# Tuning a nanobody against an Sm domain-containing protein

The target is an Sm domain-containing protein from Saccharomycetaceae.

Target sequence: MMENAVCLKLNDFIGCTLYVSLEKERSLQGTLVAIDAQCNLLLDHVYERTIIPTTTGNKKNDRSLGLVSVPKSSIKSIELKKARLNELTRLKQELLNDIV

Starting nanobody, numbered sequentially along the chain: DVQLVESGGGLVQPGGSLRLSCAASGFTFSSYNMGWFRQAPGKEREFIGAISGKDGEEYYAVSEKGRFTISRDNSKNTLYLQMNSLRPEDTAVYYCAADKDTSEISFHPSQYDYWGQGTLVTVSS

Folding the sequences together gives this model.
């Protein structure tokens, strides 16, 4: 027996802190504020991490950015914490149950 | 020395489930960040999820839509990946990886110090 599953869409993550992986070992952490029609992301309170390989391991370099527009074409992946993913899935399931 | 050995891969029909295991040795398993990656033919290695050695927090790629669950059993030095609702596009070699710098989780393959050999998962009817 197949179970119905709640599908999360990109708009469901507005207001969440996301981790966005970019090319060249770069990543961003920020709050998703908006998504445009081409799925570019607008993030606020952004921290950028650059990872620089060294002979003994990887060096991390962090810097604070403010509001950042992230082109869809630059995004390799989007990540978030399990607790937040679970919370969003639960909330969306509750909305779909339509108790009104 | 450090060794990671994946197992549990195989052929499965669409909609099916698999549980992958990664047996670890040669390091203090509970204090490393542990992650799962996969690589489909012709594609770059992509992040699936990870669990922090520092605080046990789990991180997942949004693209998996909650279908995959990471867990670990420190008493057995084993990391697991439960995969449900499998699709043909999940066909890939799945890799277990370890990162000894636990200050923050990394989502890039280059951050991980140790890798297993990979286990092939094929999803086909």
């Amino acid at each position: 027996m197949m179970e119905n599953a709640v599908c999360l869409k990109l708009n469901d993550f507005i207001g969440c802190t996301l981790y966005v992986s970019l090319e060249k070992e770069r990543s961003l952490q920020g709050t998703l504020v908006a998504i445009d029609a081409q799925c570019n992301l607008l993030l606020d309170h952004v921290y950028e991490r650059t990872i620089i390989p060294t002979t003994t391991g990887n060096k991390k370099n962090d810097r604070s950015l403010g509001l950042v527009s992230v082109p869809k074409s630059s995004i390799k992946s989007i990540e978030l914490k399990k607790a937040r993913l679970n919370e969003l899935t639960r909330l969306k399931q509750e909305l779909l149950n339509d108790i009104v | 020395d450090v060794q990671l050995v994946e197992s549990g891969g195989g052929l499965v029909q669409p909609g099916g489930s698999l549980r992958l295991s990664c047996a670890a040795s040669g390091f203090t398993f509970s204090s490393y960040n542990m992650g799962w990656f996969r690589q489909a033919p012709g594609k770059e290695r992509e992040f699936i999820g990870a669990i922090s050695g520092k605080d046990g927090e789990e991180y997942y790629a949004v693209s998996e839509k909650g279908r995959f669950t990471i867990s670990r059993d420190n008493s057995k030095n084993t990391l697991y990946l439960q995969m449900n609702s499998l699709r043909p596009e999940d066909t890939a070699v799945y890799y277990c990886a370890a990162d000894k710098d636990t200050s923050e989780i990394s989502f890039h393959p280059s951050q991980y110090d140790y890798w297993g050999q990979g286990t092939l998962v094929t999803v086909s009817s």

Nothing here is measured in an assay; every structure and every effect on binding is a model's prediction.

## CDR3 and the target surface around R49, K60 and E25

Introduced into the starting nanobody, E104→G produces a predicted gain in binding. The glutamate, in the binder's CDR3 loop, rests against target R49 and forms a salt bridge with it, but also lies near the negatively charged target D62. Glycine gives up these side-chain contacts and makes a backbone hydrogen bond to target K60, against which binder D101 now packs. Relief from the repulsion may be worth more than the lost salt bridge. The change is carried forward.

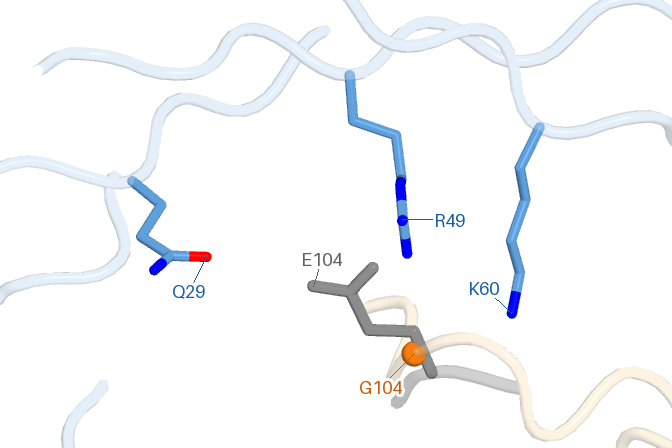
E104→G beside target Q29, R49 and K60, with the old side chain in gray, the new residue in orange and target residues in blue. The close-ups each come from a single predicted structure, whose polar contacts are dashed; the text follows the consensus of the predictions, so the two can differ.

The Q111→K mutant is expected to lose a great deal of affinity relative to the best design so far. In CDR3, glutamine lies against target I51, whereas lysine forms a salt bridge with target E25. Meanwhile, binder D99 and D101 lose their hold on target K60. A plausible reading is that a positive charge this near K60 unsettles the loop, at a cost the new salt bridge cannot repay. Q111 stays.

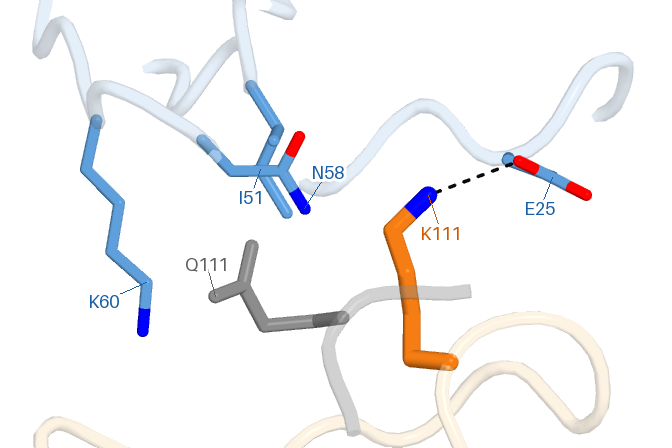
Q111→K with target E25, I51, N58 and K60.

With H108→L in place, predicted binding is stronger than for the best design so far. This CDR3 histidine sits against target E25 and R26 and hydrogen-bonds to the R26 backbone. Leucine cannot make that bond, but it keeps the packing and extends it to target S27, while binder Q111 gains contact with target R49. Even polar residues offer carbon atoms to pack against, and a branched aliphatic side chain may fit them better than a flat ring does. L108 joins G104 in the design.

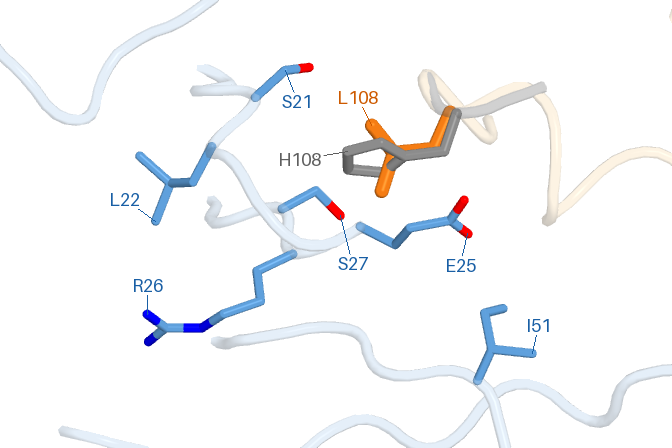
H108→L among target S21, E25, R26, S27 and I51.

If the binder undergoes F107→P, the complex is predicted to form less readily. Phenylalanine, next along in CDR3, contacts target Y19 and E79. Proline keeps E79 and reaches target S27 but leaves Y19, and the salt bridge to target K60 passes from binder D99 to D101. Losing the aromatic contact probably matters, as may the constraint proline puts on the backbone. F107 is retained.

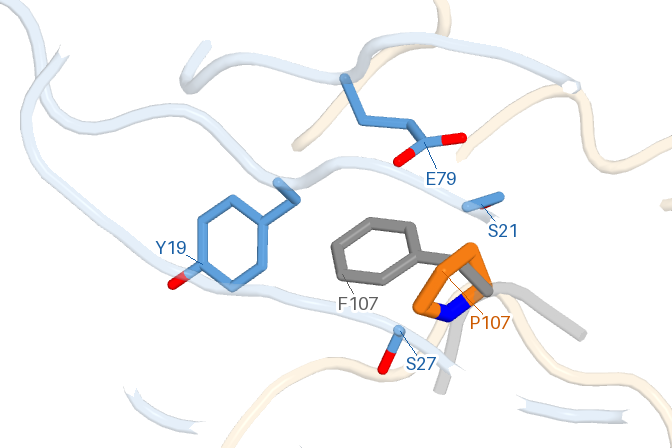
F107→P near target Y19, S21, S27 and E79.

Modelled binding by the S110→E mutant resembles that of the best design so far. The CDR3 serine hydrogen-bonds to target E25 and makes a backbone hydrogen bond to target N58. Glutamate loses those bonds and lies against E25 despite their like charges. The contacts would suggest a penalty, so they do not explain the neutral result. With nothing gained, serine stays.

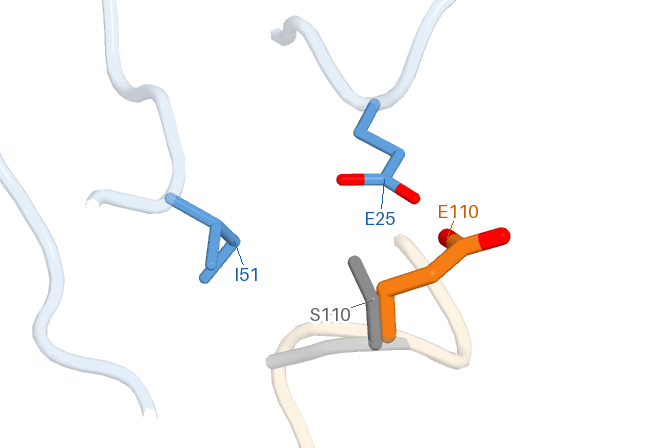
S110→E next to target E25 and I51.

Made in the best design so far, D99→T produces a predicted loss in binding. The aspartate, early in CDR3, forms a salt bridge with target K60, while threonine finds no lasting partner on the target. Binder D101, L108 and Q111 also lose packing against target K60, S27 and R49, respectively. This suggests that the aspartate helps position the loop in this design, and it is kept.

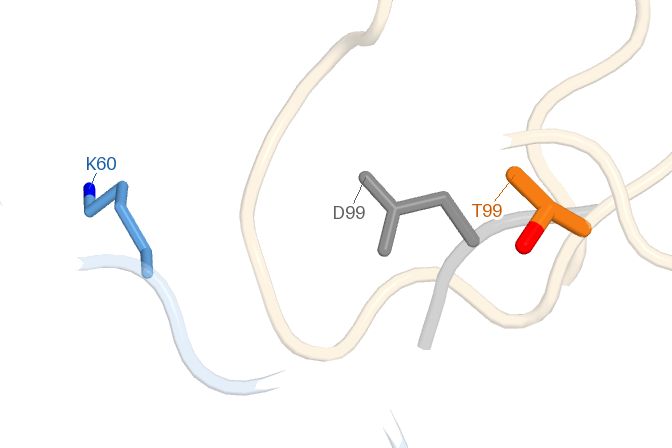
D99→T and target K60.

## CDR2 and CDR3 along the target's strands

The Y59→H mutant is predicted to lose affinity. In CDR2, tyrosine packs against target Y19 and K81. Histidine keeps both and adds target L80, although binder Q111 parts from target R49. Touching more residues need not mean fitting better: the smaller, more polar ring may cover this surface less effectively. Tyrosine remains.

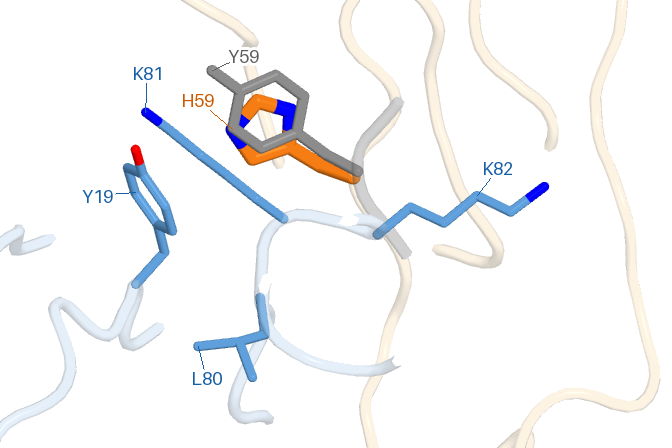
Y59→H with target Y19, L80, K81 and K82.

With S110→Y in place, computed binding is about the same as for the best design so far. Tyrosine replaces the serine's hydrogen bonds with a bond to the backbone of target E25, and it leans on target E25 and I51. Binder Q111 loses its contact with target R49. Since serine, glutamate and tyrosine fare alike, this position appears tolerant of both bulk and negative charge. The change is not adopted.

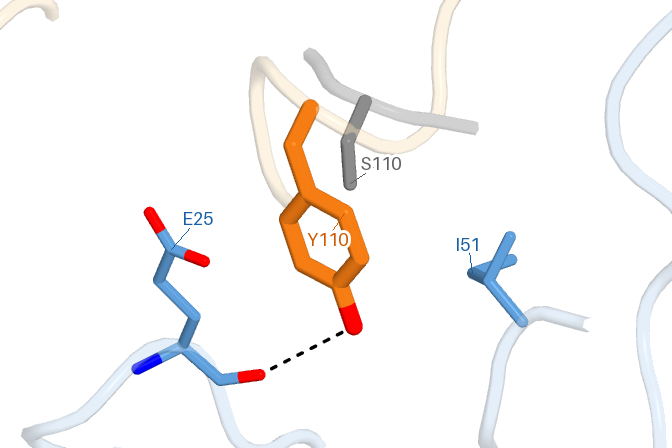
S110→Y beside target E25 and I51.

If the binder takes L108→Y, the complex is expected to form far less readily. Tyrosine still meets target E25 and R26, adds target S21, and hydrogen-bonds to the backbone of target L22 and R26. However, it loses the leucine's contact with target S27, and binder Q111 leaves target R49. The large ring may have to sit in a way that suits the loop poorly, whatever hydrogen bonds it gains. Leucine stays.

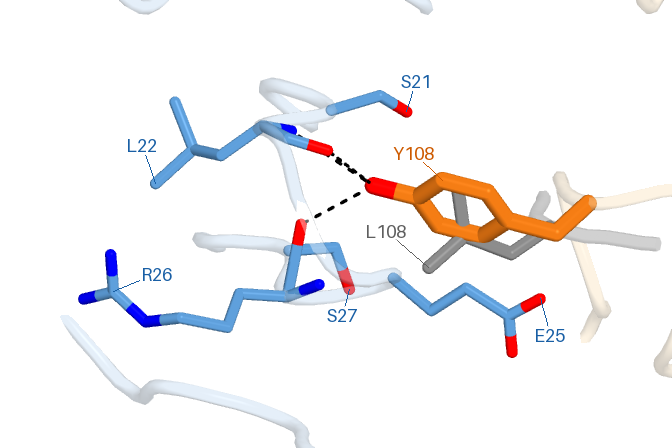
L108→Y among target S21, L22, E25, R26 and S27.

Predicted binding by the E57→Y mutant trails that of the best design so far by a wide margin. Glutamate and tyrosine alike only graze target K81 from this CDR2 position, so the local contacts do not explain the loss. The binder as a whole shifts, however, separating its L108 from target S27 and its Q111 from target R49. A residue at the rim may therefore influence how the entire nanobody sits. E57 is kept.

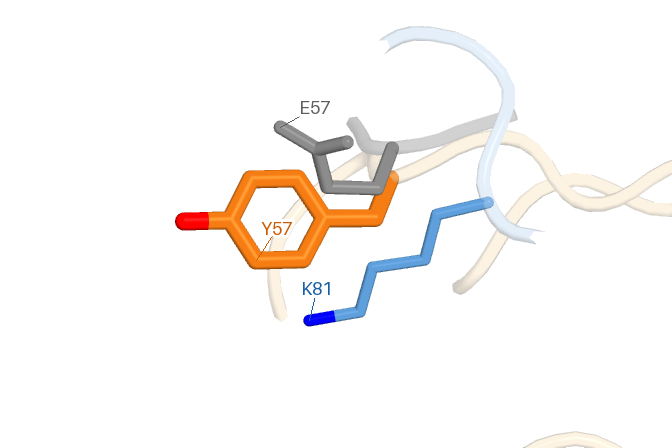
E57→Y near target K81.

Introduced into the best design so far, G104→Q produces no net change in predicted binding. By this stage, the glycine makes a backbone hydrogen bond to target R49. Glutamine instead packs against R49, as the original glutamate does, but brings no negative charge toward target D62. The earlier gain thus seems to come from removing the charge more than from glycine's small size or flexibility. G104 remains.

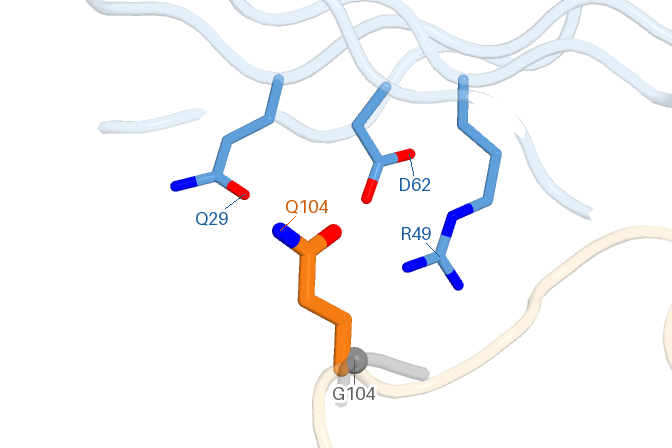
G104→Q with target Q29, R49 and D62.

The L108→N mutant is expected to lose affinity. Leucine spans target E25, R26 and S27, whereas asparagine reaches only E25, and binder Q111 again leaves target R49. The two side chains branch in a similar way, so the comparison suggests that leucine's nonpolar surface matters along with its shape. The design keeps leucine.

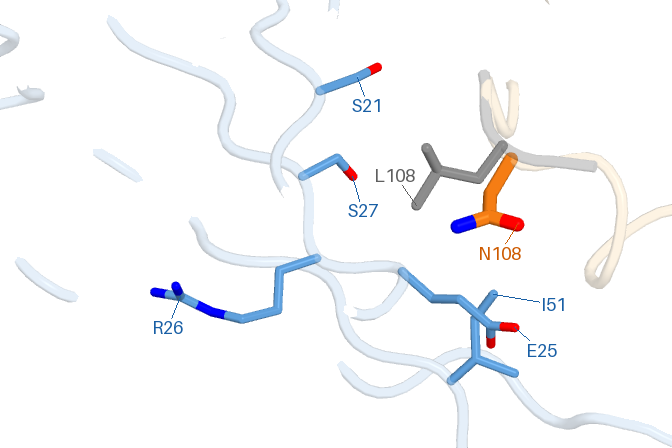
L108→N near target S21, E25, R26, S27 and I51.

With F107→Y in place, modelled binding is much weaker than for the best design so far. Both rings lie against target Y19 and E79. Elsewhere, binder E57 gains contact with target K81 and binder Q111 loses target R49, but those shifts also occur in milder mutants and do not account for so large a drop. The added hydroxyl may be crowded, or shed its water without finding a partner. Phenylalanine stays.

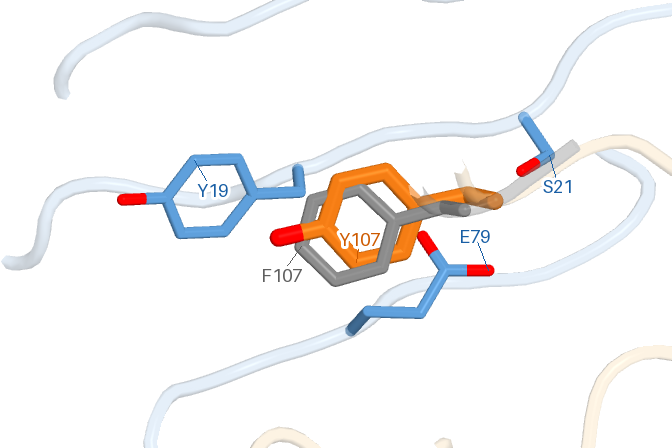
F107→Y beside target Y19, S21 and E79.

## CDR3 facing target R49 and I51

If the binder undergoes S106→N, the complex is predicted to form less readily. Serine hydrogen-bonds to target K60, while asparagine bonds to target R49. Binder D101 gains a salt bridge with K60, and binder Q111 stops packing against R49. Exchanging one polar partner for another appears to be a poor trade here, though the contacts leave the reason open. The change is dropped.

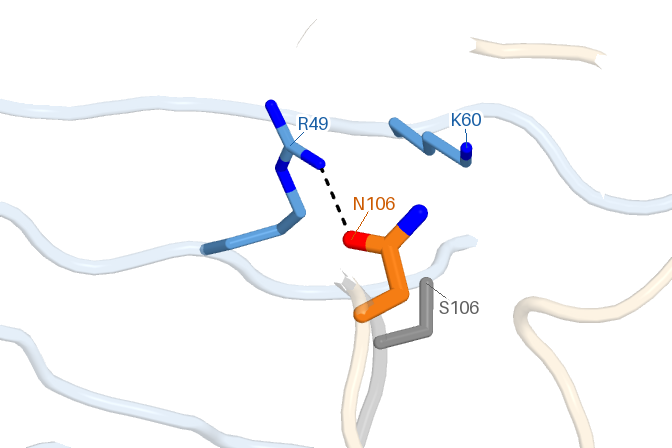
S106→N with target R49 and K60.

Computed binding by the Q111→R mutant falls far behind that of the best design so far. Glutamine now rests against target R49 and I51, and arginine keeps only I51. Lysine and arginine both do badly at this position, which points to their shared positive charge, probably unwelcome near target R49 and K60. Their greater length could also contribute. Q111 is retained.

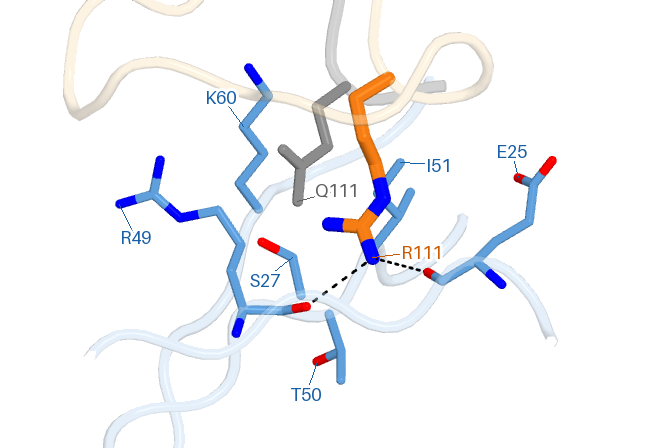
Q111→R among target E25, R49, I51 and K60.

Added to the best design so far, S106→F produces a predicted gain in binding. The serine's hydrogen bond to target K60 gives way to a ring packed against target R49. The gain comes even though binder D99 loses its salt bridge to K60 and binder Q111 loses its packing against target R49 and I51. Aromatic rings pair well with arginine's flat, charged end and its aliphatic stem, which may be why phenylalanine helps where asparagine does not. F106 is carried forward with G104 and L108.

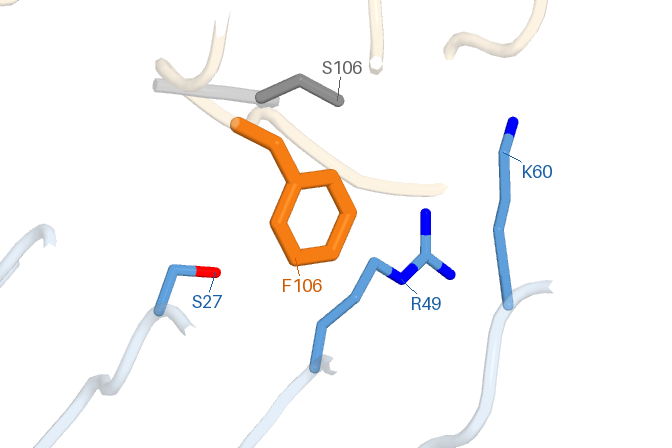
S106→F next to target S27, R49 and K60.

## Target K82 and the stretch from E25 to S27

The E58→R mutant is expected to keep roughly the affinity of the best design so far. This CDR2 glutamate meets target K82 through a salt bridge, packing and a hydrogen bond between the backbones. Arginine loses the salt bridge but preserves the rest, and binder E57 settles against target K81. Tolerance of a charge reversal suggests that backbone pairing and packing matter more here than charge. E58 stays.

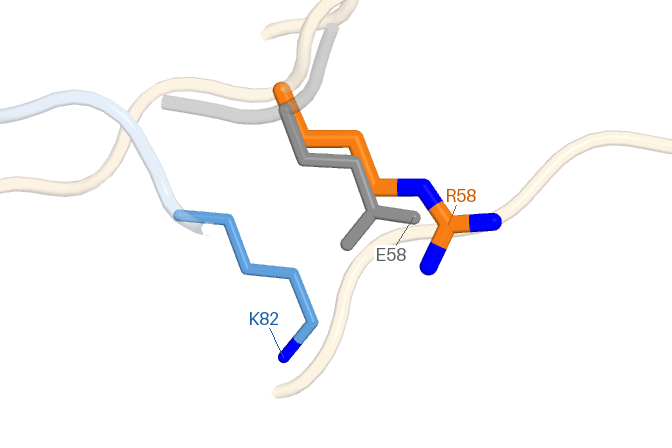
E58→R and target K82.

With L108→F in place, predicted binding is far weaker than for the best design so far. Leucine at this point contacts target E25, R26, S27 and I51. Phenylalanine keeps E25 and R26 but exchanges S27 and I51 for target S21, much as tyrosine does. Hydrophobicity alone therefore seems insufficient, and the site appears to prefer leucine's shape to a broad ring. The change is not kept.

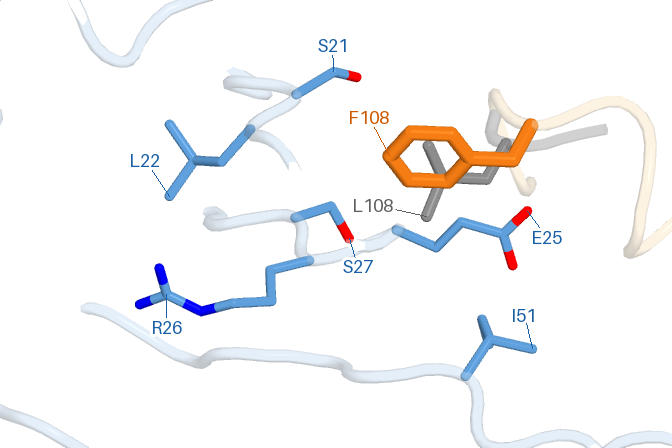
L108→F among target S21, E25, R26, S27 and I51.

## The interface as a whole

The best design overall carries E104→G + S106→F + H108→L, all in CDR3. It is predicted to bind far better than the starting nanobody, with moderate confidence in the modelled interface.

Final sequence: DVQLVESGGGLVQPGGSLRLSCAASGFTFSSYNMGWFRQAPGKEREFIGAISGKDGEEYYAVSEKGRFTISRDNSKNTLYLQMNSLRPEDTAVYYCAADKDTSGIFFLPSQYDYWGQGTLVTVSS

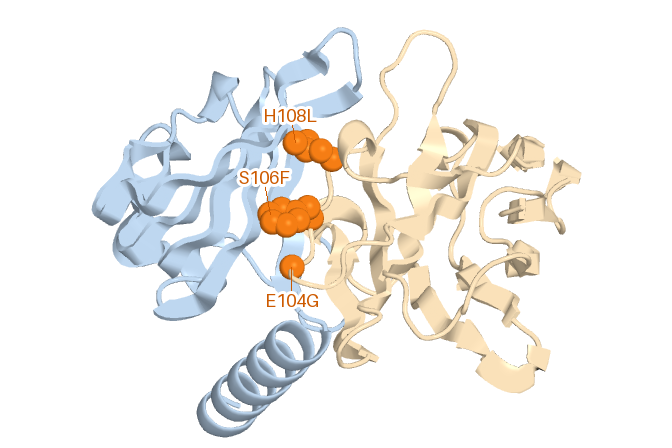
The whole final complex, with the target in pale blue, the binder in pale orange and the side chains that differ from the start as orange spheres.

The predictions favor a binder that pairs its backbone with the target stretch from I78 to K82. Binder E58, Y60 and V62 bond to the backbones of target K82, L80 and I78, respectively, and V62 also packs against target F13. Binder F47 rests on target E79, and binder E44 forms a salt bridge with target K76. Of these binder positions only 58 is varied, and it accepts either charge; the value of the others is inferred from their contacts. Nearby, the predictions prefer tyrosine to histidine at binder 59 and strongly prefer glutamate to tyrosine at 57.

In the binder's CDR3, they favor a closely fitted nonpolar run: phenylalanine at 106 against target R49, phenylalanine at 107 against target Y19 and E79, and leucine at 108 across target E25, R26, S27 and I51. Around that run, the binder does best with an uncharged residue at 104 and glutamine at 111, which hydrogen-bonds to target R49 in the final model. Aspartate is preferred to threonine at 99, although that comparison predates F106 and the loss of the aspartate's salt bridge. Position 110 accepts serine, glutamate or tyrosine.

The binder changes that the predictions most disfavor are a positive charge at 111, a large aromatic ring at 108, and tyrosine at 107 or 57. They also weigh against glutamate at 104, proline at 107, histidine at 108, and asparagine at 106 or 108. Across these mutants, an added salt bridge or hydrogen bond is a poor guide to predicted affinity unless the side chain's shape and charge also suit its neighbors.